# Mutating a minibinder against a phage tail assembly protein

Target, a phage tail assembly protein: MKLIDKAKAHFDSLEIKEILIPEWSEGDEVLKIYAKPLTLSEMSKLQKYAKDDDVALMAYCLLYKALDSDGEKVFDLSDKHTLMNGVDKDVLARVATEIMSAPTVEEQAKK

Starting binder, 91 residues: SSEIEKFIEEQVEKIIEAVKNGEKDIDVEFSDETLEALIKNHEKYVKKFKDLLKDNYPDYYEKYEEEIEDLISDLFLEADSEYEELKKKNN

Predicted structure:
Amino acid sequence: MKLIDKAKAHFDSLEIKEILIPEWSEGDEVLKIYAKPLTLSEMSKLQKYAKDDDVALMAYCLLYKALDSDGEKVFDLSDKHTLMNGVDKDVLARVATEIMSAPTVEEQAKK
Amino acid sequence: SSEIEKFIEEQVEKIIEAVKNGEKDIDVEFSDETLEALIKNHEKYVKKFKDLLKDNYPDYYEKYEEEIEDLISDLFLEADSEYEELKKKNN
């Protein structure tokens, strides 16, 4: 088996990320969104959309990658203005970072 | 308009060819008028893309639904990015 095949097998074995957003939750249930592992090609697309605007990158990240439990997009373009202008930047930054983050070695250890 | 309908028809064919070839991208060129129409009416035109694909390529849509919907989504994100640049240029 070639090394590239091992790298692809590792990527294919990664589970969908579950991202908790307690700040947006109502009642006792913690709101969750989901994101599939990010490829370099997907990162390139996000940077193409955002250009040099790091703030817009956060909004495009959520628009591009955020899924519900059925695997459907949670946001659409009508939400972009509110994401940019009506949501706490620290919450968006954390969520975007979680979507874009690679799993750490600690997370992959499956403790 | 006839221009945006022709645009959509052209991109539908590119989407099908990309799916046939296992490609995750299509080359899209937007006129300023097409950008404005797509973004201001994005829900309408997302539905138009989906309907046209379901009507003309039902077997491909059924088999490759996720890939097709990703390509449609990517097209609209690219259009949004270019429309933001157009607005800066005009102001």

The target site combines aromatic and aliphatic side chains (Tyr49, Tyr60, Leu63, Tyr64, Leu77) with charged ones, including Lys45, Glu72, Lys73, Asp76 and Lys80. The binder meets it mainly through helices 3 and 4. Every structure and outcome here reflects a computed view of the interface, not a laboratory measurement. Each variant is compared with the parent sequence, the best design so far.

## 1. p.His42Ala

Would p.His42Ala be a gain or a loss for binding? A predicted loss. In binder helix 3, His42 rests against target Leu77 and Ser78 and hydrogen-bonds to the Ser78 backbone. Alanine keeps no steady contact here, which probably explains the cost.

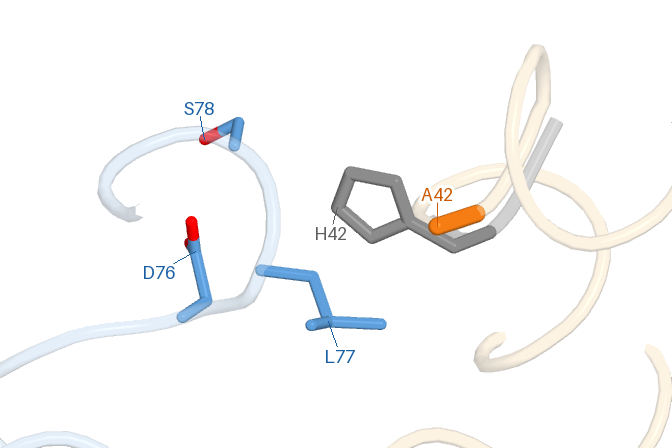
p.His42Ala near target Asp76, Leu77 and Ser78, with the old side chain gray, the new orange and target residues blue. In every panel, a dashed line is a polar contact in that particular model; only those that persist from model to model count as bonds in the text.

## 2. p.Ser81Met

How would binding shift with p.Ser81Met? It is predicted to weaken greatly. Ser81, in binder helix 4, hydrogen-bonds to the target's Tyr49 backbone and, through its own backbone, to Tyr60. Methionine touches both tyrosines but makes neither bond, and the binder shifts, suggesting too little room.

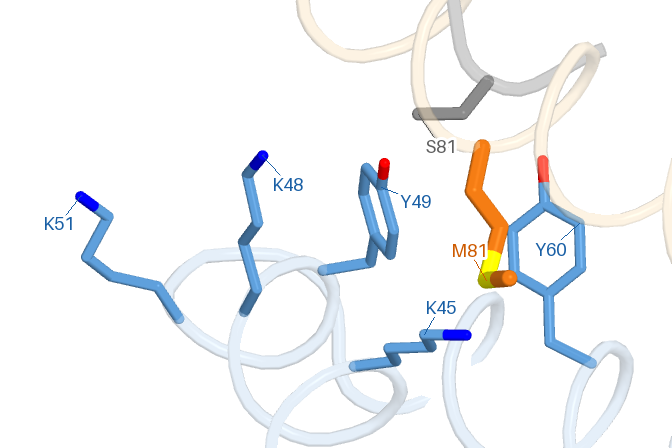
p.Ser81Met near target Tyr49 and Tyr60.

## 3. p.Asp25Glu+p.His42Trp+p.Ser73Glu+p.Ser81Tyr

Is binding diminished in this variant? Yes, severely, by prediction. No reliable complex emerges, so new contacts cannot be read. Crowding at binder position 81 is plausible, but this variant cannot separate the four mutations.

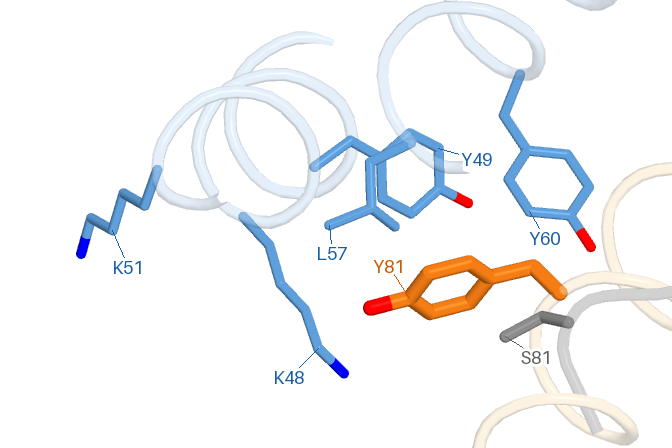
p.Ser81Tyr near target Tyr49, Leu57 and Tyr60.

## 4. p.Glu78Arg

What impact does p.Glu78Arg have on binding strength? Predicted strength increases, and this variant becomes the parent sequence. The helix 4 residue trades a salt bridge with target Lys48 for packing against Tyr49. Arginine can lie favorably along aromatic rings, but binder Ser73 also loses its hydrogen bond to target Lys73, and like charges approach elsewhere. The contacts do not fully explain the gain.

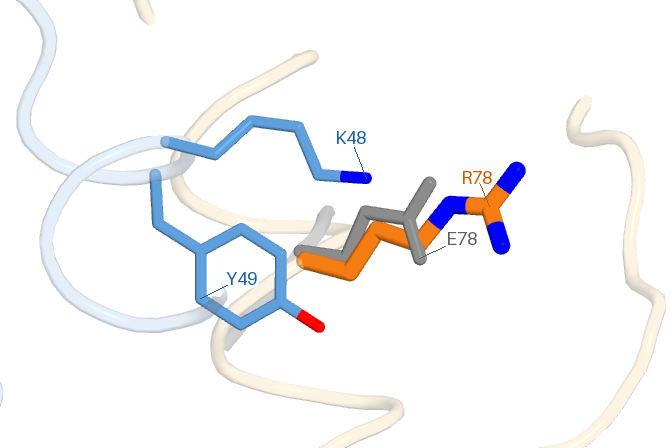
p.Glu78Arg near target Lys48 and Tyr49.

## 5. p.His42Phe+p.Glu43Lys+p.Ser73Asp+p.Arg78Glu

What is this combination's predicted effect on binding? Negative. Binder Asp73 pairs with target Lys73, and Lys43 removes a like-charge encounter with target Asp76. However, Phe42 lacks histidine's hydrogen bond and the favorable Arg78 is undone, which may outweigh the better charge matching.

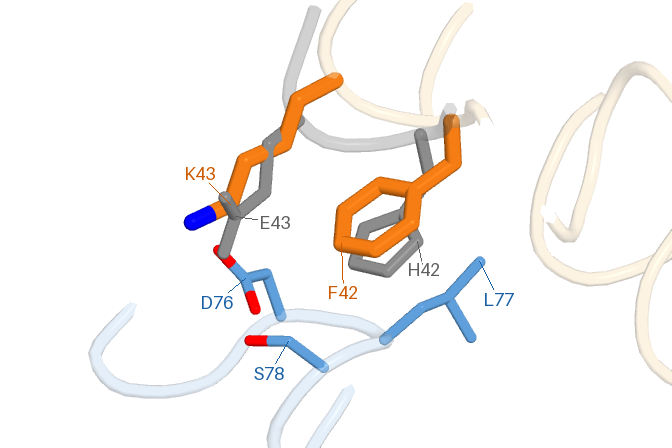
p.His42Phe+p.Glu43Lys near target Asp76, Leu77 and Ser78.

## 6. p.Glu85Gly

Would p.Glu85Gly be a gain or a loss? Neither: predicted binding is about the same, and the parent sequence stays. Glycine gives up this helix 4 residue's packing against target Lys51, so that contact seems to contribute little.

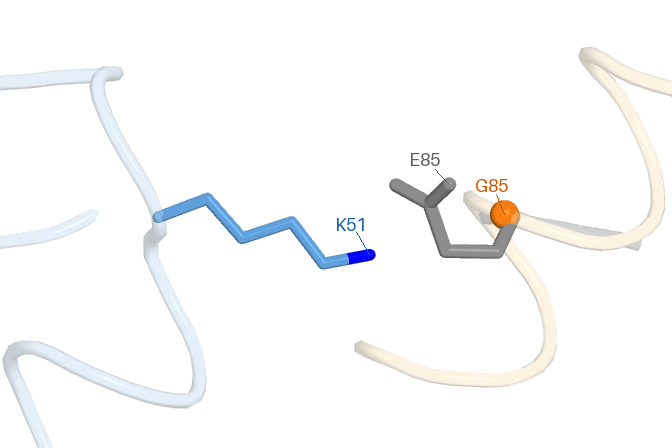
p.Glu85Gly near target Lys51.

## 7. p.His42Gln+p.Glu66Gln+p.Ser73Val+p.Ser81Asn

How would binding shift with these mutations? It is expected to weaken sharply, and the binder cannot be placed confidently. The mutations remove the charge that pairs binder Glu66 with target Lys36 and alter three other contact residues, leaving the cause unresolved.

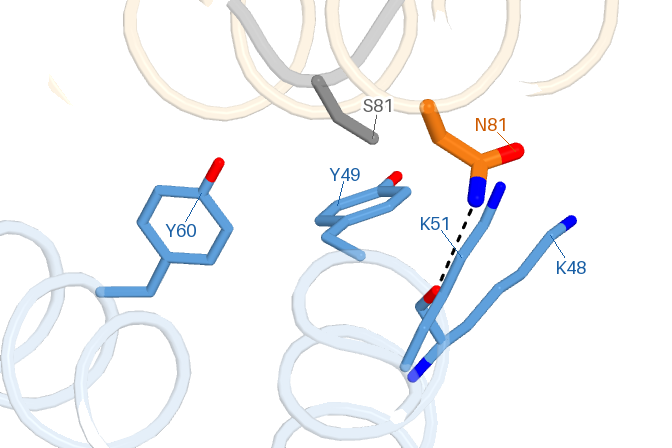
p.Ser81Asn near target Tyr49 and Tyr60.

## 8. p.Ile39Lys

Is binding diminished in the p.Ile39Lys variant? Yes, predicted binding falls. Ile39, in binder helix 2, only grazes target Leu77, and lysine makes no lasting contact. So small a change does not readily explain the loss.

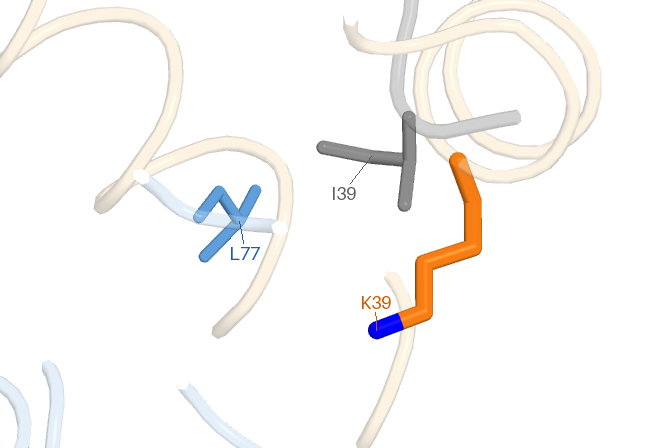
p.Ile39Lys near target Leu77.

## 9. p.Asp25Thr+p.Glu66Arg+p.Phe76Asn+p.Leu77Gln

What impact do these mutations have? Computed binding strength drops steeply, with no dependable bound arrangement. In the parent sequence, binder Leu77 nestles among target Tyr49, Tyr60, Leu63 and Tyr64, while binder Phe76 meets target Leu77. Polar amides probably suit these surfaces poorly, although reversing the charge facing target Lys36 could also hurt.

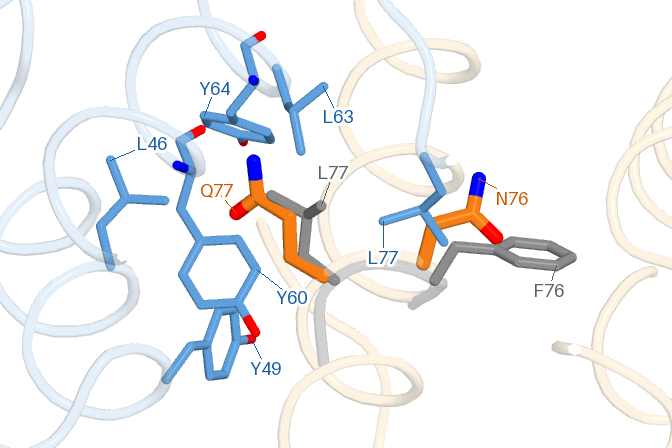
p.Phe76Asn+p.Leu77Gln, laid onto the parent sequence's pose, near target Tyr49, Tyr60, Tyr64 and Leu77.

## 10. p.His42Asn+p.Glu69Lys+p.Ser73Trp+p.Arg78Trp

What is the predicted effect on binding, in brief? Strongly negative. Binder Lys69 forms a salt bridge with target Glu72, and Trp73 spreads across target Leu63, Tyr64, Lys73, Asp76 and Leu77. Meanwhile, binder position 42 loses target Ser78, and Trp78 replaces arginine against target Tyr49. No single cause stands out, but added contact does not guarantee improvement.

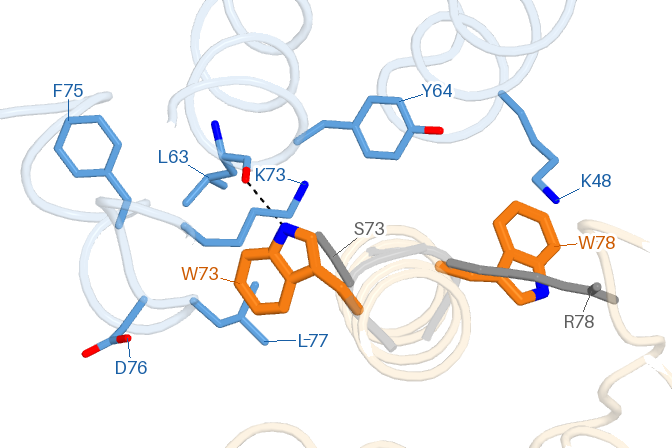
p.Ser73Trp+p.Arg78Trp near target Lys48, Leu63, Tyr64 and Lys73.

## 11. p.Asp25Ser+p.His42Tyr+p.Asp70Val+p.Leu77Phe

Would this set be a gain or a loss for binding? A large predicted loss. Binder Phe77 keeps leucine's partners, but Val70 forfeits a salt bridge to target Lys73, Tyr42 the bond to target Ser78, and Ser25 the contact with target Lys45. Those losses, or phenylalanine's bulk, could be responsible.

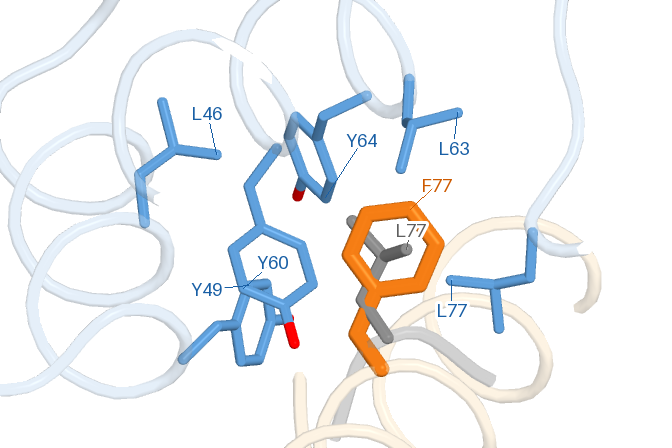
p.Leu77Phe near target Tyr49, Tyr60, Leu63 and Tyr64.

## 12. p.Glu43Gln+p.Ser73Trp+p.Asp74Trp+p.Arg78Tyr

How would binding shift in this variant? It is predicted to weaken. Binder Asp74 makes a salt bridge to target Lys45 and a hydrogen bond to Tyr49. Tryptophan covers more surface but makes neither. That exchange may be unfavorable, though losing Arg78 and adding Trp73 confound it.

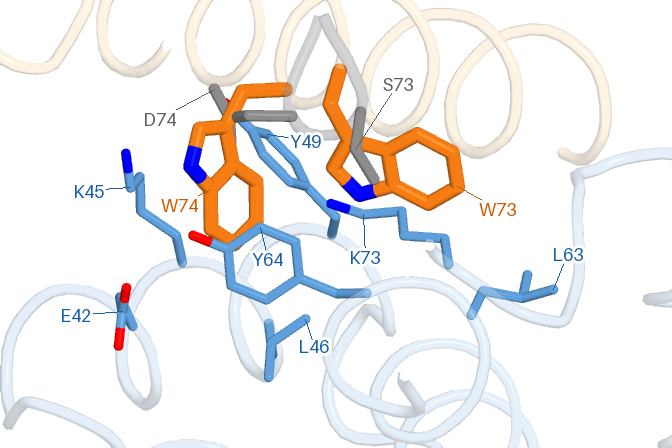
p.Ser73Trp+p.Asp74Trp near target Lys45, Tyr49 and Tyr64.

## 13. p.Glu69Met+p.Asp74Glu+p.Leu77Ile+p.Arg78Glu

Is binding diminished in this variant? No, it is predicted to be about unchanged, and the parent sequence stays. Binder Glu74 preserves aspartate's interactions, and Ile77 still meets the target tyrosines, though not Leu63. Met69 removes an acid beside target Glu72, perhaps offsetting the loss of Arg78.

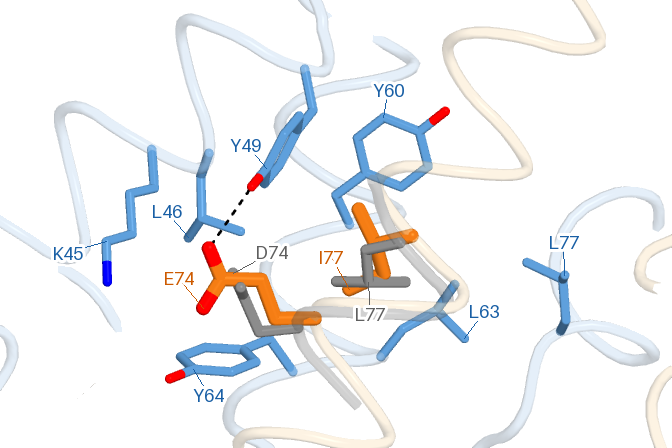
p.Asp74Glu+p.Leu77Ile near target Lys45, Tyr49, Tyr60 and Tyr64.

## 14. p.Ser81His

What impact does p.Ser81His have? Modelled binding strength decreases greatly. Histidine retains the hydrogen bond to the target's Tyr49 backbone and reaches Lys51, but loses the link to Tyr60. As with methionine, size is the likely problem.

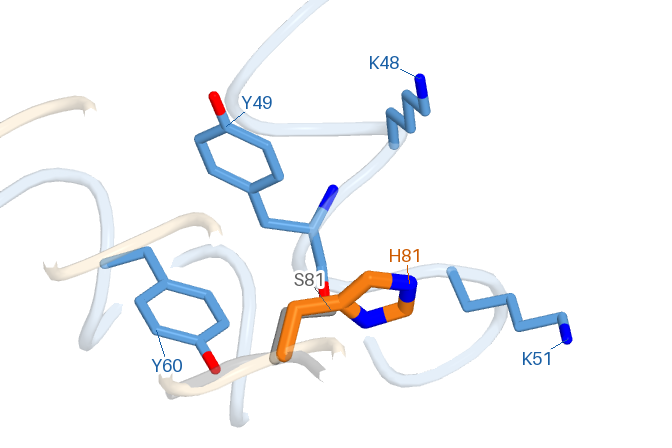
p.Ser81His near target Tyr49, Lys51 and Tyr60.

## 15. p.Ser81Tyr

What is the predicted effect of p.Ser81Tyr on binding, in brief? Strongly negative. No convincing complex forms, consistent with tight space beside target Tyr49 and Tyr60. This mutation alone could account for the outcome of variant 3.

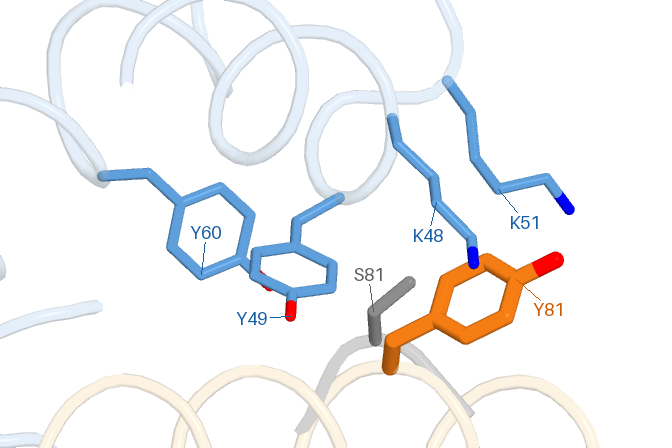
p.Ser81Tyr near target Tyr49 and Tyr60.

## 16. p.Lys40His+p.His42Ala+p.Glu43Thr+p.Glu69Leu

Would these mutations be a gain or a loss for binding? A predicted gain, and all four enter the parent sequence. Binder Glu43 and Glu69 had faced the target acids Asp76 and Glu72. Now Thr43 hydrogen-bonds to target Asp76 and Ser78, while Leu69 lies against target Glu72, which gains a salt bridge with binder Lys50.

Binder Ala42, unfavorable alone, here touches target Leu77, and position 40 makes no steady contact before or after. Relieved repulsion and threonine's bonds may compensate for losing His42, but no mutation can take sole credit.

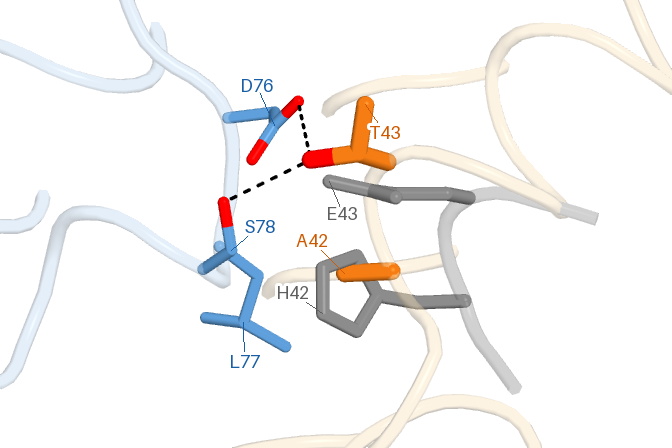
p.His42Ala+p.Glu43Thr near target Asp76, Leu77 and Ser78.

## 17. p.Asp80Tyr

How would binding shift with p.Asp80Tyr? It is expected to weaken greatly. Asp80, in binder helix 4, hydrogen-bonds to target Tyr60 and pairs with Lys80. Tyrosine keeps the packing and bonds to the target's Leu77 backbone, but this apparently cannot replace the acid's interactions. The salt bridge from binder Lys50 to target Glu72 also disappears.

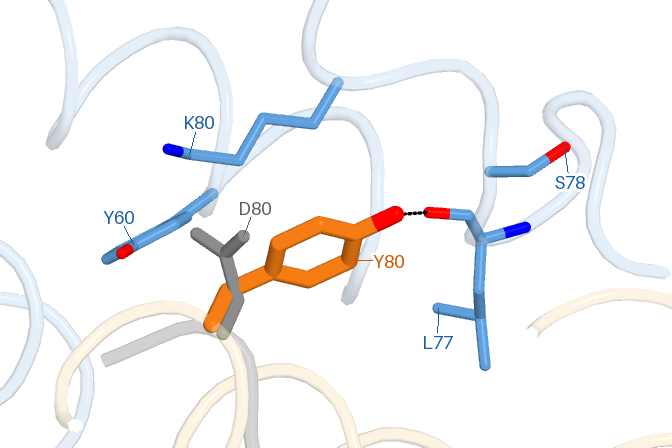
p.Asp80Tyr near target Tyr60, Leu77 and Lys80.

## What the target wants

The best design is variant 16, carrying p.Lys40His+p.His42Ala+p.Glu43Thr+p.Glu69Leu+p.Glu78Arg. It has a confidently modelled interface and is predicted to bind far better than the starting binder.

Final sequence: SSEIEKFIEEQVEKIIEAVKNGEKDIDVEFSDETLEALIHNATKYVKKFKDLLKDNYPDYYEKYEEEILDLISDLFLRADSEYEELKKKNN

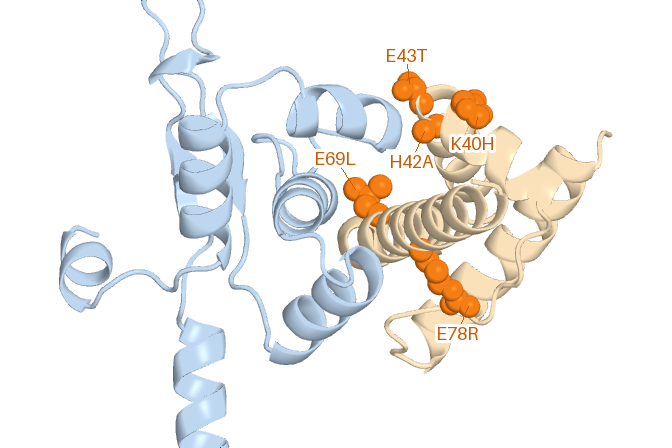
The final complex, with the target pale blue, the binder pale orange and side chains that differ from the start as orange spheres.

The predictions favor an interface carried by binder helix 4. Single mutations support a small serine at 81, aspartate at 80 facing target Tyr60 and Lys80, and arginine over glutamate at 78. Combined mutations suggest, less firmly, leucine or isoleucine at 77 among the target's tyrosines and an acid at 74 facing target Lys45.

They also favor a helix 3 hydrogen bond to target Ser78, from His42 or Thr43, and, in combination, uncharged residues at binder positions 43 and 69 opposite the target's acids. Binder Glu85 appears dispensable. They disfavor larger side chains at 81, tyrosine at 80, lysine at 39, and the tested combinations that put tryptophan at 73 or polar residues at 76 and 77.